The target is a GIY-YIG nuclease family protein from a Rhodospirillales bacterium, or possibly one domain of it. The binder is an 85-residue helical miniprotein. Every structure and binding outcome here is a computational prediction, not a measurement.

Target sequence: MLNIPRSGQKIFEVAIYNSDVQDLASRHRQHPGFDERWSRPQMRNVVARTESEARDLIAQRFPPEKGFVIQKVCQGRF

Starting binder: MKKEKELSKEKKRALFIIMAELINNVQDKFGDDSKAARKFKKIIKEFRKSSKGKEVAYEFIRNYKKIIKSDSDKKLSLLLKILNQ

Predicted starting complex, target first:
């Protein structure tokens, strides 16, 4: 079965950081579960039809329950 | 046999989207500012601009396999399937 992205799907660039990692980094401590790079926004590409869908998909991968925060979402221009 | 010999605009867009998602895995492993992440972003930019899209996509796959050593990557398999049809 061929899994080609559907018409109407877009690429969103999402900036994500982890507030727990950021707080620990400000105190010169490392988070036990996440790399210190997460103290600053990291960009990820998300394929979705809408910004709302993109936010939902990214939250599944980077849950707010684990400290992840979406800083901004932009529609990409690749 | 409809699209096996032609890289249509729809196929090029589909390949582009898949490659952009695969860059997430490179960024996850090596970091957003890594030499590896910058290399793949450059390759995908070339793919978007170039009339030789199949060649650039194969370059992406070849380099990706060297640093992401997983034969079970479903998106990589889909990339190859589209390119070979």
């Amino acid at each position: 079965m061929l899994n080609i992205p559907r018409s109407g799907q877009k690429i969103f660039e999402v900036a994500i950081y982890n507030s727990d990692v950021q707080d620990l980094a400000s105190r010169h401590r490392q988070h036990p579960g996440f790399d210190e790079r997460w103290s600053r926004p990291q960009m990820r590409n998300v394929v979705a039809r809408t910004e709302s869908e993109a936010r939902d998909l990214i939250a599944q991968r980077f849950p707010p329950e684990k400290g992840f925060v979406i800083q901004k979402v932009c529609q990409g221009r690749f | 046999m409809k699209k096996e010999k032609e890289l249509s605009k729809e196929k090029k867009r589909a390949l582009f989207i898949i490659m952009a998602e695969l860059i997430n895995n490179v960024q996850d492993k090596f970091g957003d500012d890594s030499k590896a992440a910058r290399k793949f972003k450059k390759i995908i930019k070339e793919f978007r601009k170039s009339s030789k899209g199949k060649e650039v996509a194969y370059e992406f796959i070849r380099n990706y396999k060297k640093i992401i050593k997983s034969d079970s990557d479903k998106k990589l398999s889909l990339l190859l399937k589209i390119l070979n049809q």

The site spans the target's N-terminal loop around Ile4 and Pro5, strand residues including Ile11 and Gln42 to Asn45, the helical Arg37 and the C-terminal Phe78. Each design mutates the best binder so far, called the reference. The first reference is the starting binder, which has no reliably predicted position on the target.

## Design 1: positions 32 and 44

Aspartate 32 to lysine, in a loop, and isoleucine 44 to glutamate, in helix 2, are together predicted to reduce affinity. One mutation reverses a charge and the other adds one. Neither this binder nor the reference docks convincingly, so contacts cannot explain the difference.

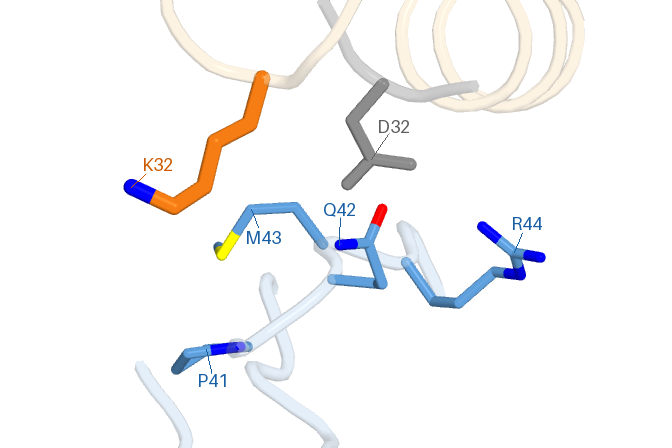
Aspartate 32 to lysine near the target's Pro41 to Arg44, with the old side chain gray, the new one orange and target residues blue. The close-ups each come from a single predicted structure, whose polar contacts are dashed; only those that persist from model to model count as bonds in the text.

## Design 2: positions 16 and 24

Here we model phenylalanine 16 to threonine and asparagine 24 to lysine, and they appear to impair binding. Helix 1 loses an aromatic ring and gains a positive charge, but its placement remains uncertain.

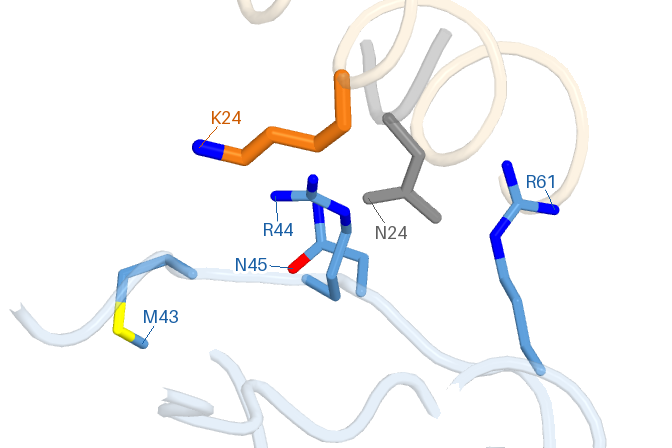
Asparagine 24 to lysine, with the target's Met43, Arg44, Asn45 and Arg61.

## Design 3: positions 16 and 24 again

The variant with phenylalanine 16 to leucine and asparagine 24 to glycine shows reduced predicted binding. Glycine may destabilize helix 1, though there is still no dependable complex to inspect. The starting binder remains the reference.

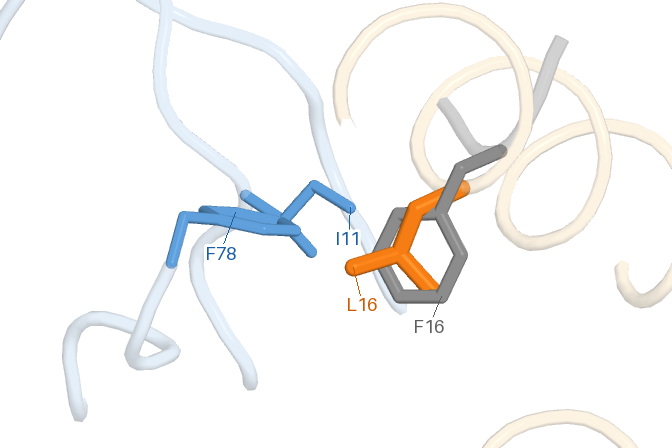
Phenylalanine 16 to leucine, with the target's Ile11 and Phe78.

## Design 4: position 32

With aspartate 32 to glutamine, predicted binding improves greatly. The binder now takes a defined position, with Gln32 hydrogen bonding to the backbone of the target's Pro41 and Met43 and resting against Gln42.

Glutamine reaches farther than aspartate, and its neutral amide can both donate and accept hydrogen bonds, which probably suits this exposed backbone. Lysine offers length without the amide, although its earlier test included a second mutation. This design becomes the reference.

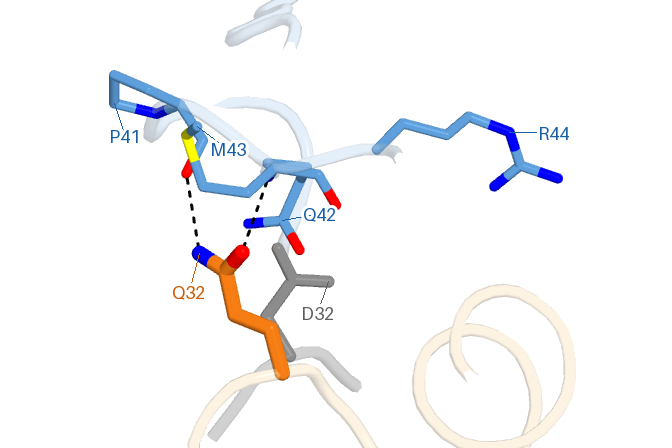
Aspartate 32 to glutamine, with the target's Pro41, Gln42, Met43 and Arg44.

## Design 5: positions 64 and 75

Tyrosine 64 to phenylalanine, in helix 3, and lysine 75 to threonine, in helix 4, are predicted to enhance affinity. Neither position holds a lasting target contact before or after. Elsewhere, the binder's Arg48 settles against the target's Phe78, while its Phe16 leaves the target's Ile11. The benefit may be indirect, and both mutations carry forward.

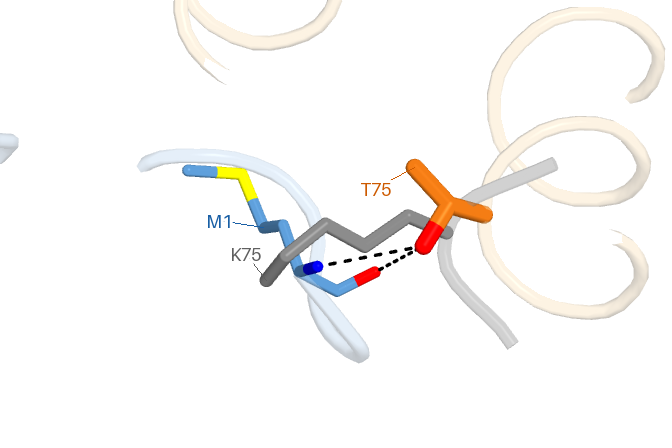
Lysine 75 to threonine, with the target's Met1.

## Design 6: position 74

In the model, lysine 74 to glutamate appears to impair binding. The helix 4 lysine has no consistent target contact, and glutamate only grazes the target's Met1. The binder's Arg48 gains contact with the target's Arg77, but its Ala20 loses the target's Ile11. That lost nonpolar packing may contribute, and the reference stands.

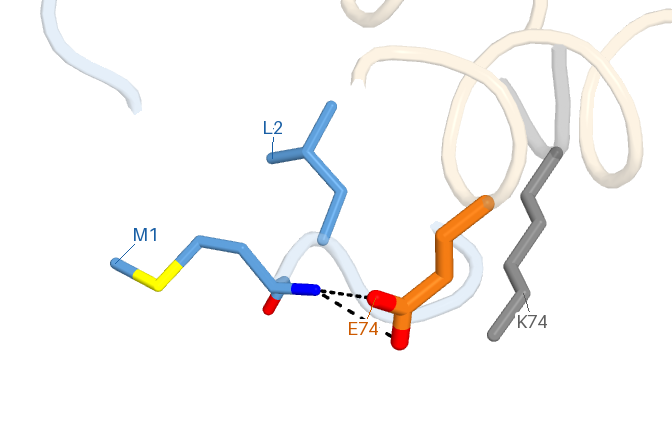
Lysine 74 to glutamate, with the target's Met1 and Leu2.

## Design 7: positions 13 and 27

Arginine 13 to histidine with glutamine 27 to methionine, both in helix 1, shows sharply reduced predicted binding. His13 keeps arginine's hydrogen bond to the backbone of the target's Gln9 but loses its packing on Phe78. Met27 still bonds to the target's Arg37 through its own backbone, but lacks the amide that bonded to the backbone of the target's Met43.

Either loss could matter. The binder's Phe16 regains the target's Ile11, evidently without compensating.

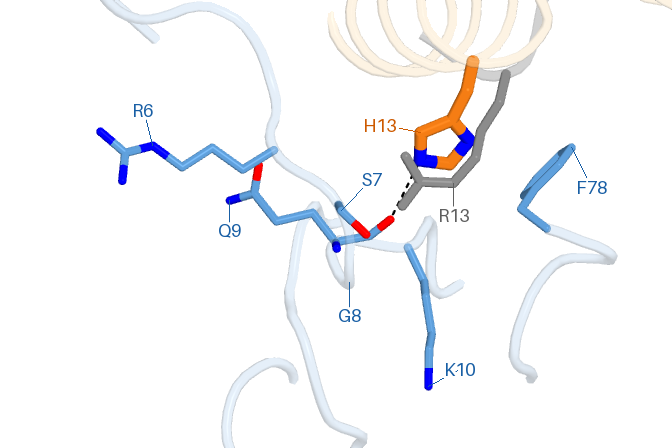
Arginine 13 to histidine, with the target's Arg6 to Lys10 and Phe78.

## Design 8: positions 31 and 82

With glycine 31 to arginine and isoleucine 82 to valine, predicted binding weakens severely. The docking becomes unreliable. In the reference, the loop residue Gly31 brushes the target's Arg37, and Ile82 in helix 4 lies against the target's Ile4. A new arginine might repel Arg37 or strain the loop, while valine shortens a hydrophobic contact. Their effects cannot be separated.

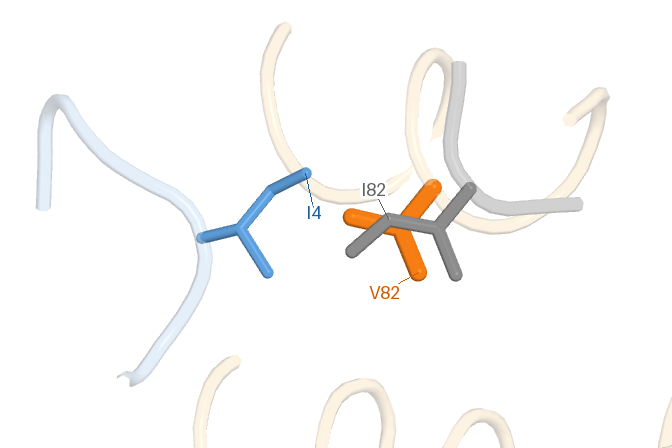
Isoleucine 82 to valine, overlaid on the reference's pose, with the target's Ile4.

## Design 9: positions 17 and 75

Isoleucine 17 to valine and threonine 75 to serine are predicted to be strongly affinity-reducing. Ile17 in helix 1 packs against the target's Pro5 and Val47, whereas the shorter valine keeps only Val47. Position 75 still has no stable contact.

The binder shifts, its Arg13, Gln27 and Leu78 losing contacts with the target's Gln9, Arg37 and Asn3, respectively. Its Phe16 gains packing on the target's Ile11 and its Asn24 a hydrogen bond to the target's Asn45. An underfilled hydrophobic patch is a plausible cause, though serine may contribute.

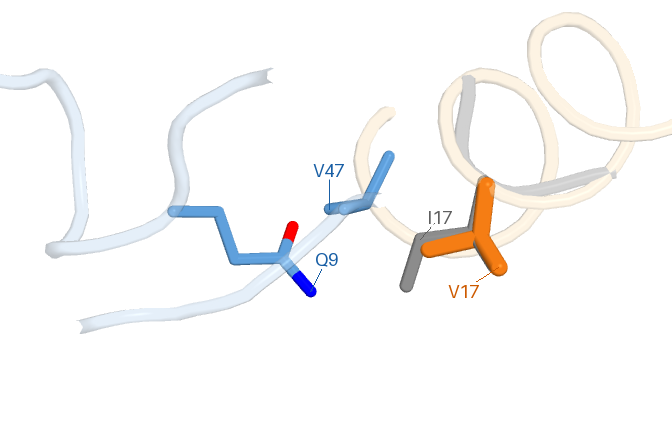
Isoleucine 17 to valine, with the old binder overlaid on the new pose beside the target's Gln9 and Val47.

## Design 10: positions 17 and 20

Modeling isoleucine 17 to tyrosine with alanine 20 to glutamine suggests badly impaired binding. No trustworthy pose remains. In the reference, Ala20 sits against the target's Ile11 and Asn45, close enough for its backbone to hydrogen bond to Asn45. Larger, more polar side chains here and at the neighboring position 17 may hold helix 1 off the surface.

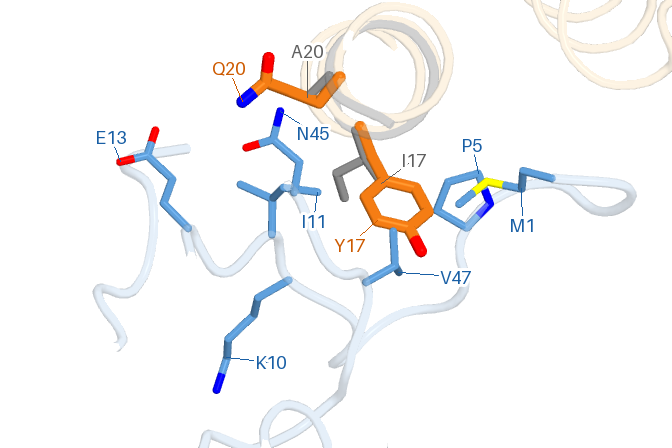
Isoleucine 17 to tyrosine and alanine 20 to glutamine, overlaid on the reference's pose, with target residues including Pro5, Ile11, Asn45 and Val47.

## Design 11: positions 3 and 76

The variant combining lysine 3 to leucine, in the N-terminal loop, with leucine 76 to valine, in helix 4, shows improved predicted binding. Neither position engages the target steadily in either form, so contacts leave the gain unexplained. Both mutations join the reference.

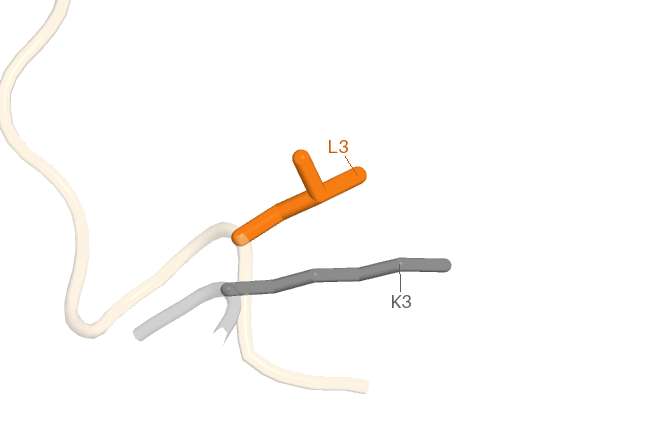
Lysine 3 to leucine, with no target residue near enough to draw.

## Design 12: positions 42 and 74

With lysine 42 to arginine and lysine 74 to glutamate, modeled binding weakens. Position 42, in helix 2, stays out of regular contact, while Glu74 now packs against the target's Leu2. Both designs containing Glu74 fall behind, suggesting that a new contact can come with costs, perhaps from placing a carboxylate beside nonpolar residues.

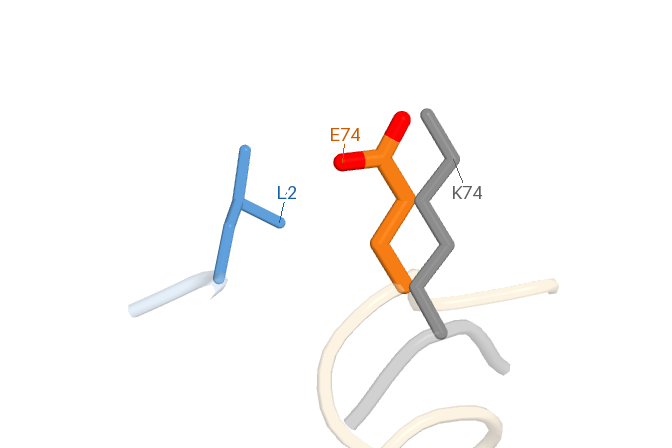
Lysine 74 to glutamate, with the target's Leu2.

## Design 13: position 13

Arginine 13 to asparagine is predicted to reduce affinity sharply. Asn13 hydrogen bonds to the target's Gln9, but arginine's bond to that residue's backbone and its packing on the target's Phe78 are gone. The binder shifts, and its Ala14, Leu78 and Ile82 lose contacts along the target's N-terminal loop. Gains elsewhere, including a salt bridge from the binder's Asp28 to the target's Arg37, do not make up for it.

This lone mutation shows that position 13 matters in the model. Histidine also lost Phe78, so arginine's reach is probably important.

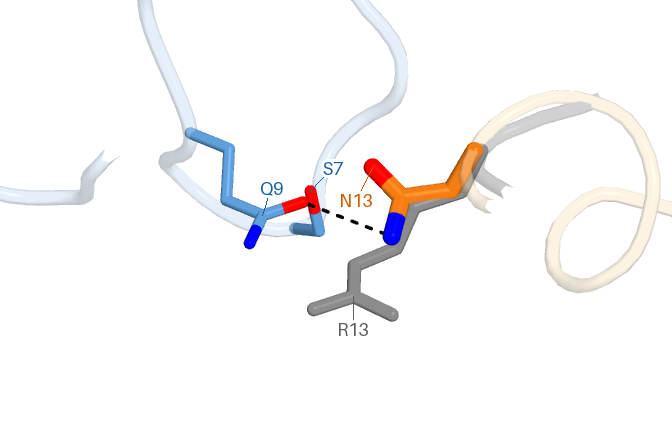
Arginine 13 to asparagine, with the old binder overlaid on the new pose beside the target's Ser7 and Gln9.

## Design 14: positions 25 and 80

Asparagine 25 to proline and leucine 80 to glutamate appear to leave modeled binding about the same. Neither position, in helices 1 and 4, has a persistent target contact, though the binder's Glu21 picks up the target's Met1. Proline usually disrupts helices, yet no net penalty appears. The reference stays.

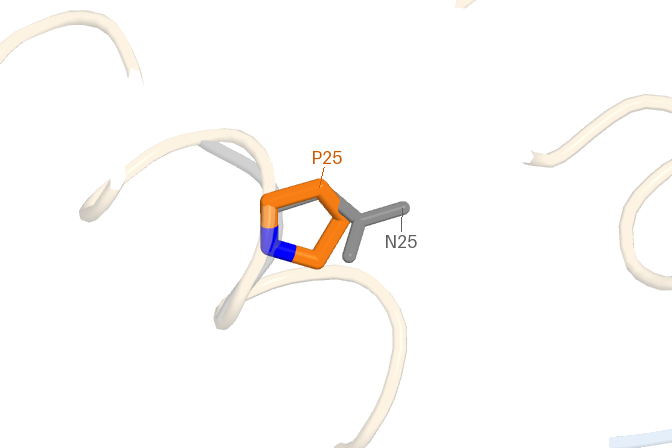
Asparagine 25 to proline, with no target residue close enough to show.

## Design 15: positions 13 and 27

Arginine 13 to asparagine paired with glutamine 27 to serine shows greatly reduced predicted binding. Asn13 has no steady hold on the target. Ser27 only skims the target's Arg37, losing the hydrogen bonds to it and to the Met43 backbone. Both side chains are probably too short, but Asn13 is damaging alone, so serine's share is unclear.

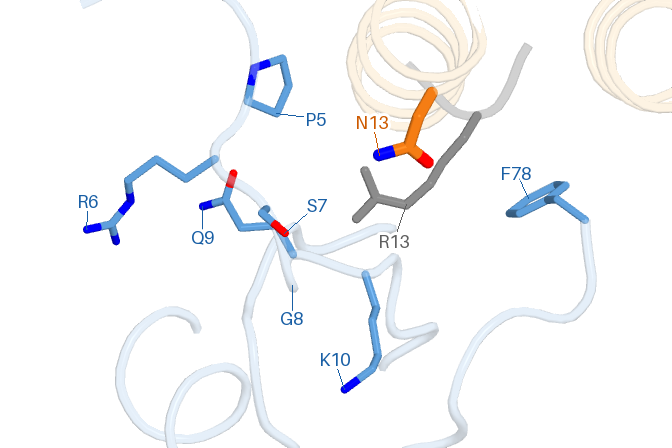
Arginine 13 to asparagine, with the target's Pro5 to Lys10 and Phe78.

## Design 16: positions 24 and 78

With asparagine 24 to lysine and leucine 78 to arginine, predicted binding weakens drastically. The binder no longer docks reliably. In the reference, Asn24 lies against the target's Arg44 and Asn45 and hydrogen bonds to the Asn45 backbone, while Leu78 packs on the target's Leu2, Asn3 and Ile4. Lysine may be repelled by Arg44, and arginine is a poor match for a largely hydrophobic patch. Either could be responsible.

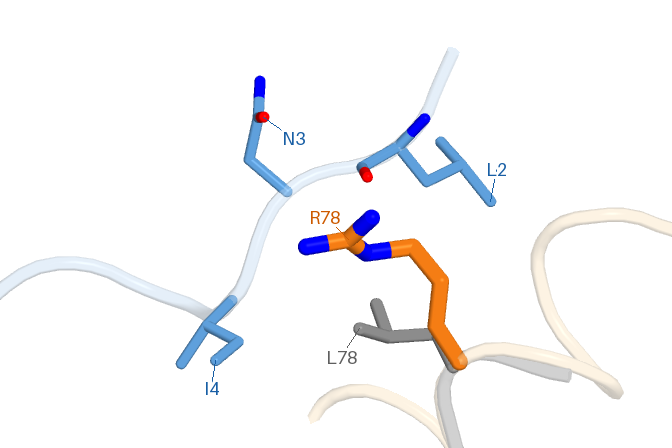
Leucine 78 to arginine, overlaid on the reference's pose, with the target's Leu2, Asn3 and Ile4.

## What the target wants

The best binder is design 11, which carries Leu3, Gln32, Phe64, Thr75 and Val76. It has a confidently modeled interface and is predicted to bind far better than the start.

Final binder: MKLEKELSKEKKRALFIIMAELINNVQDKFGQDSKAARKFKKIIKEFRKSSKGKEVAYEFIRNFKKIIKSDSDKTVSLLLKILNQ

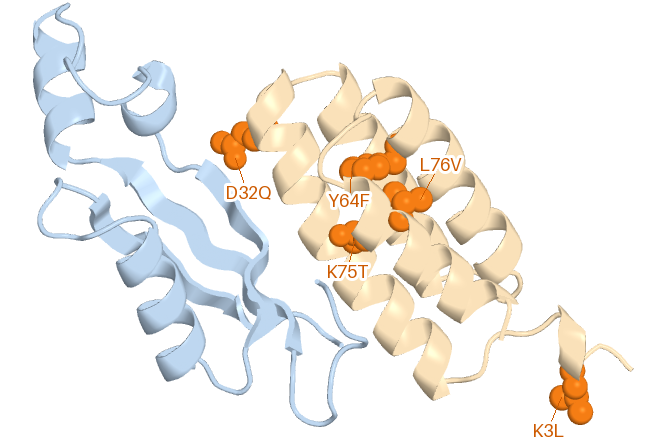
The final complex, with the target pale blue, the binder pale orange and side chains that differ from the start as orange spheres.

The predictions favor a long arginine at binder position 13, spanning the target's Gln9 backbone and Phe78, and glutamine at 32, pairing with the backbone of the target's Pro41 and Met43. These positions have the clearest evidence, from single mutations.

Paired mutations and modeled contacts support the rest. Along helix 1, the predictions favor a mid-sized hydrophobic Ile17 against the target's Pro5, Ile11 and Val47, a small Ala20, and amides at 24 and 27 for the backbone of the target's Asn45 and Met43. The binder's Asp28 forms a salt bridge with the target's Arg44, its Phe16 and Arg48 flank the target's Phe78, and its hydrophobic Leu78 and Ile82 cover the target's Ile4.

The predictions disfavor shortening position 13 and putting glutamate at 74. More tentatively, they argue against resizing 17, enlarging 20, losing the amide at 27, and adding positive charge at 24, 31 or 78.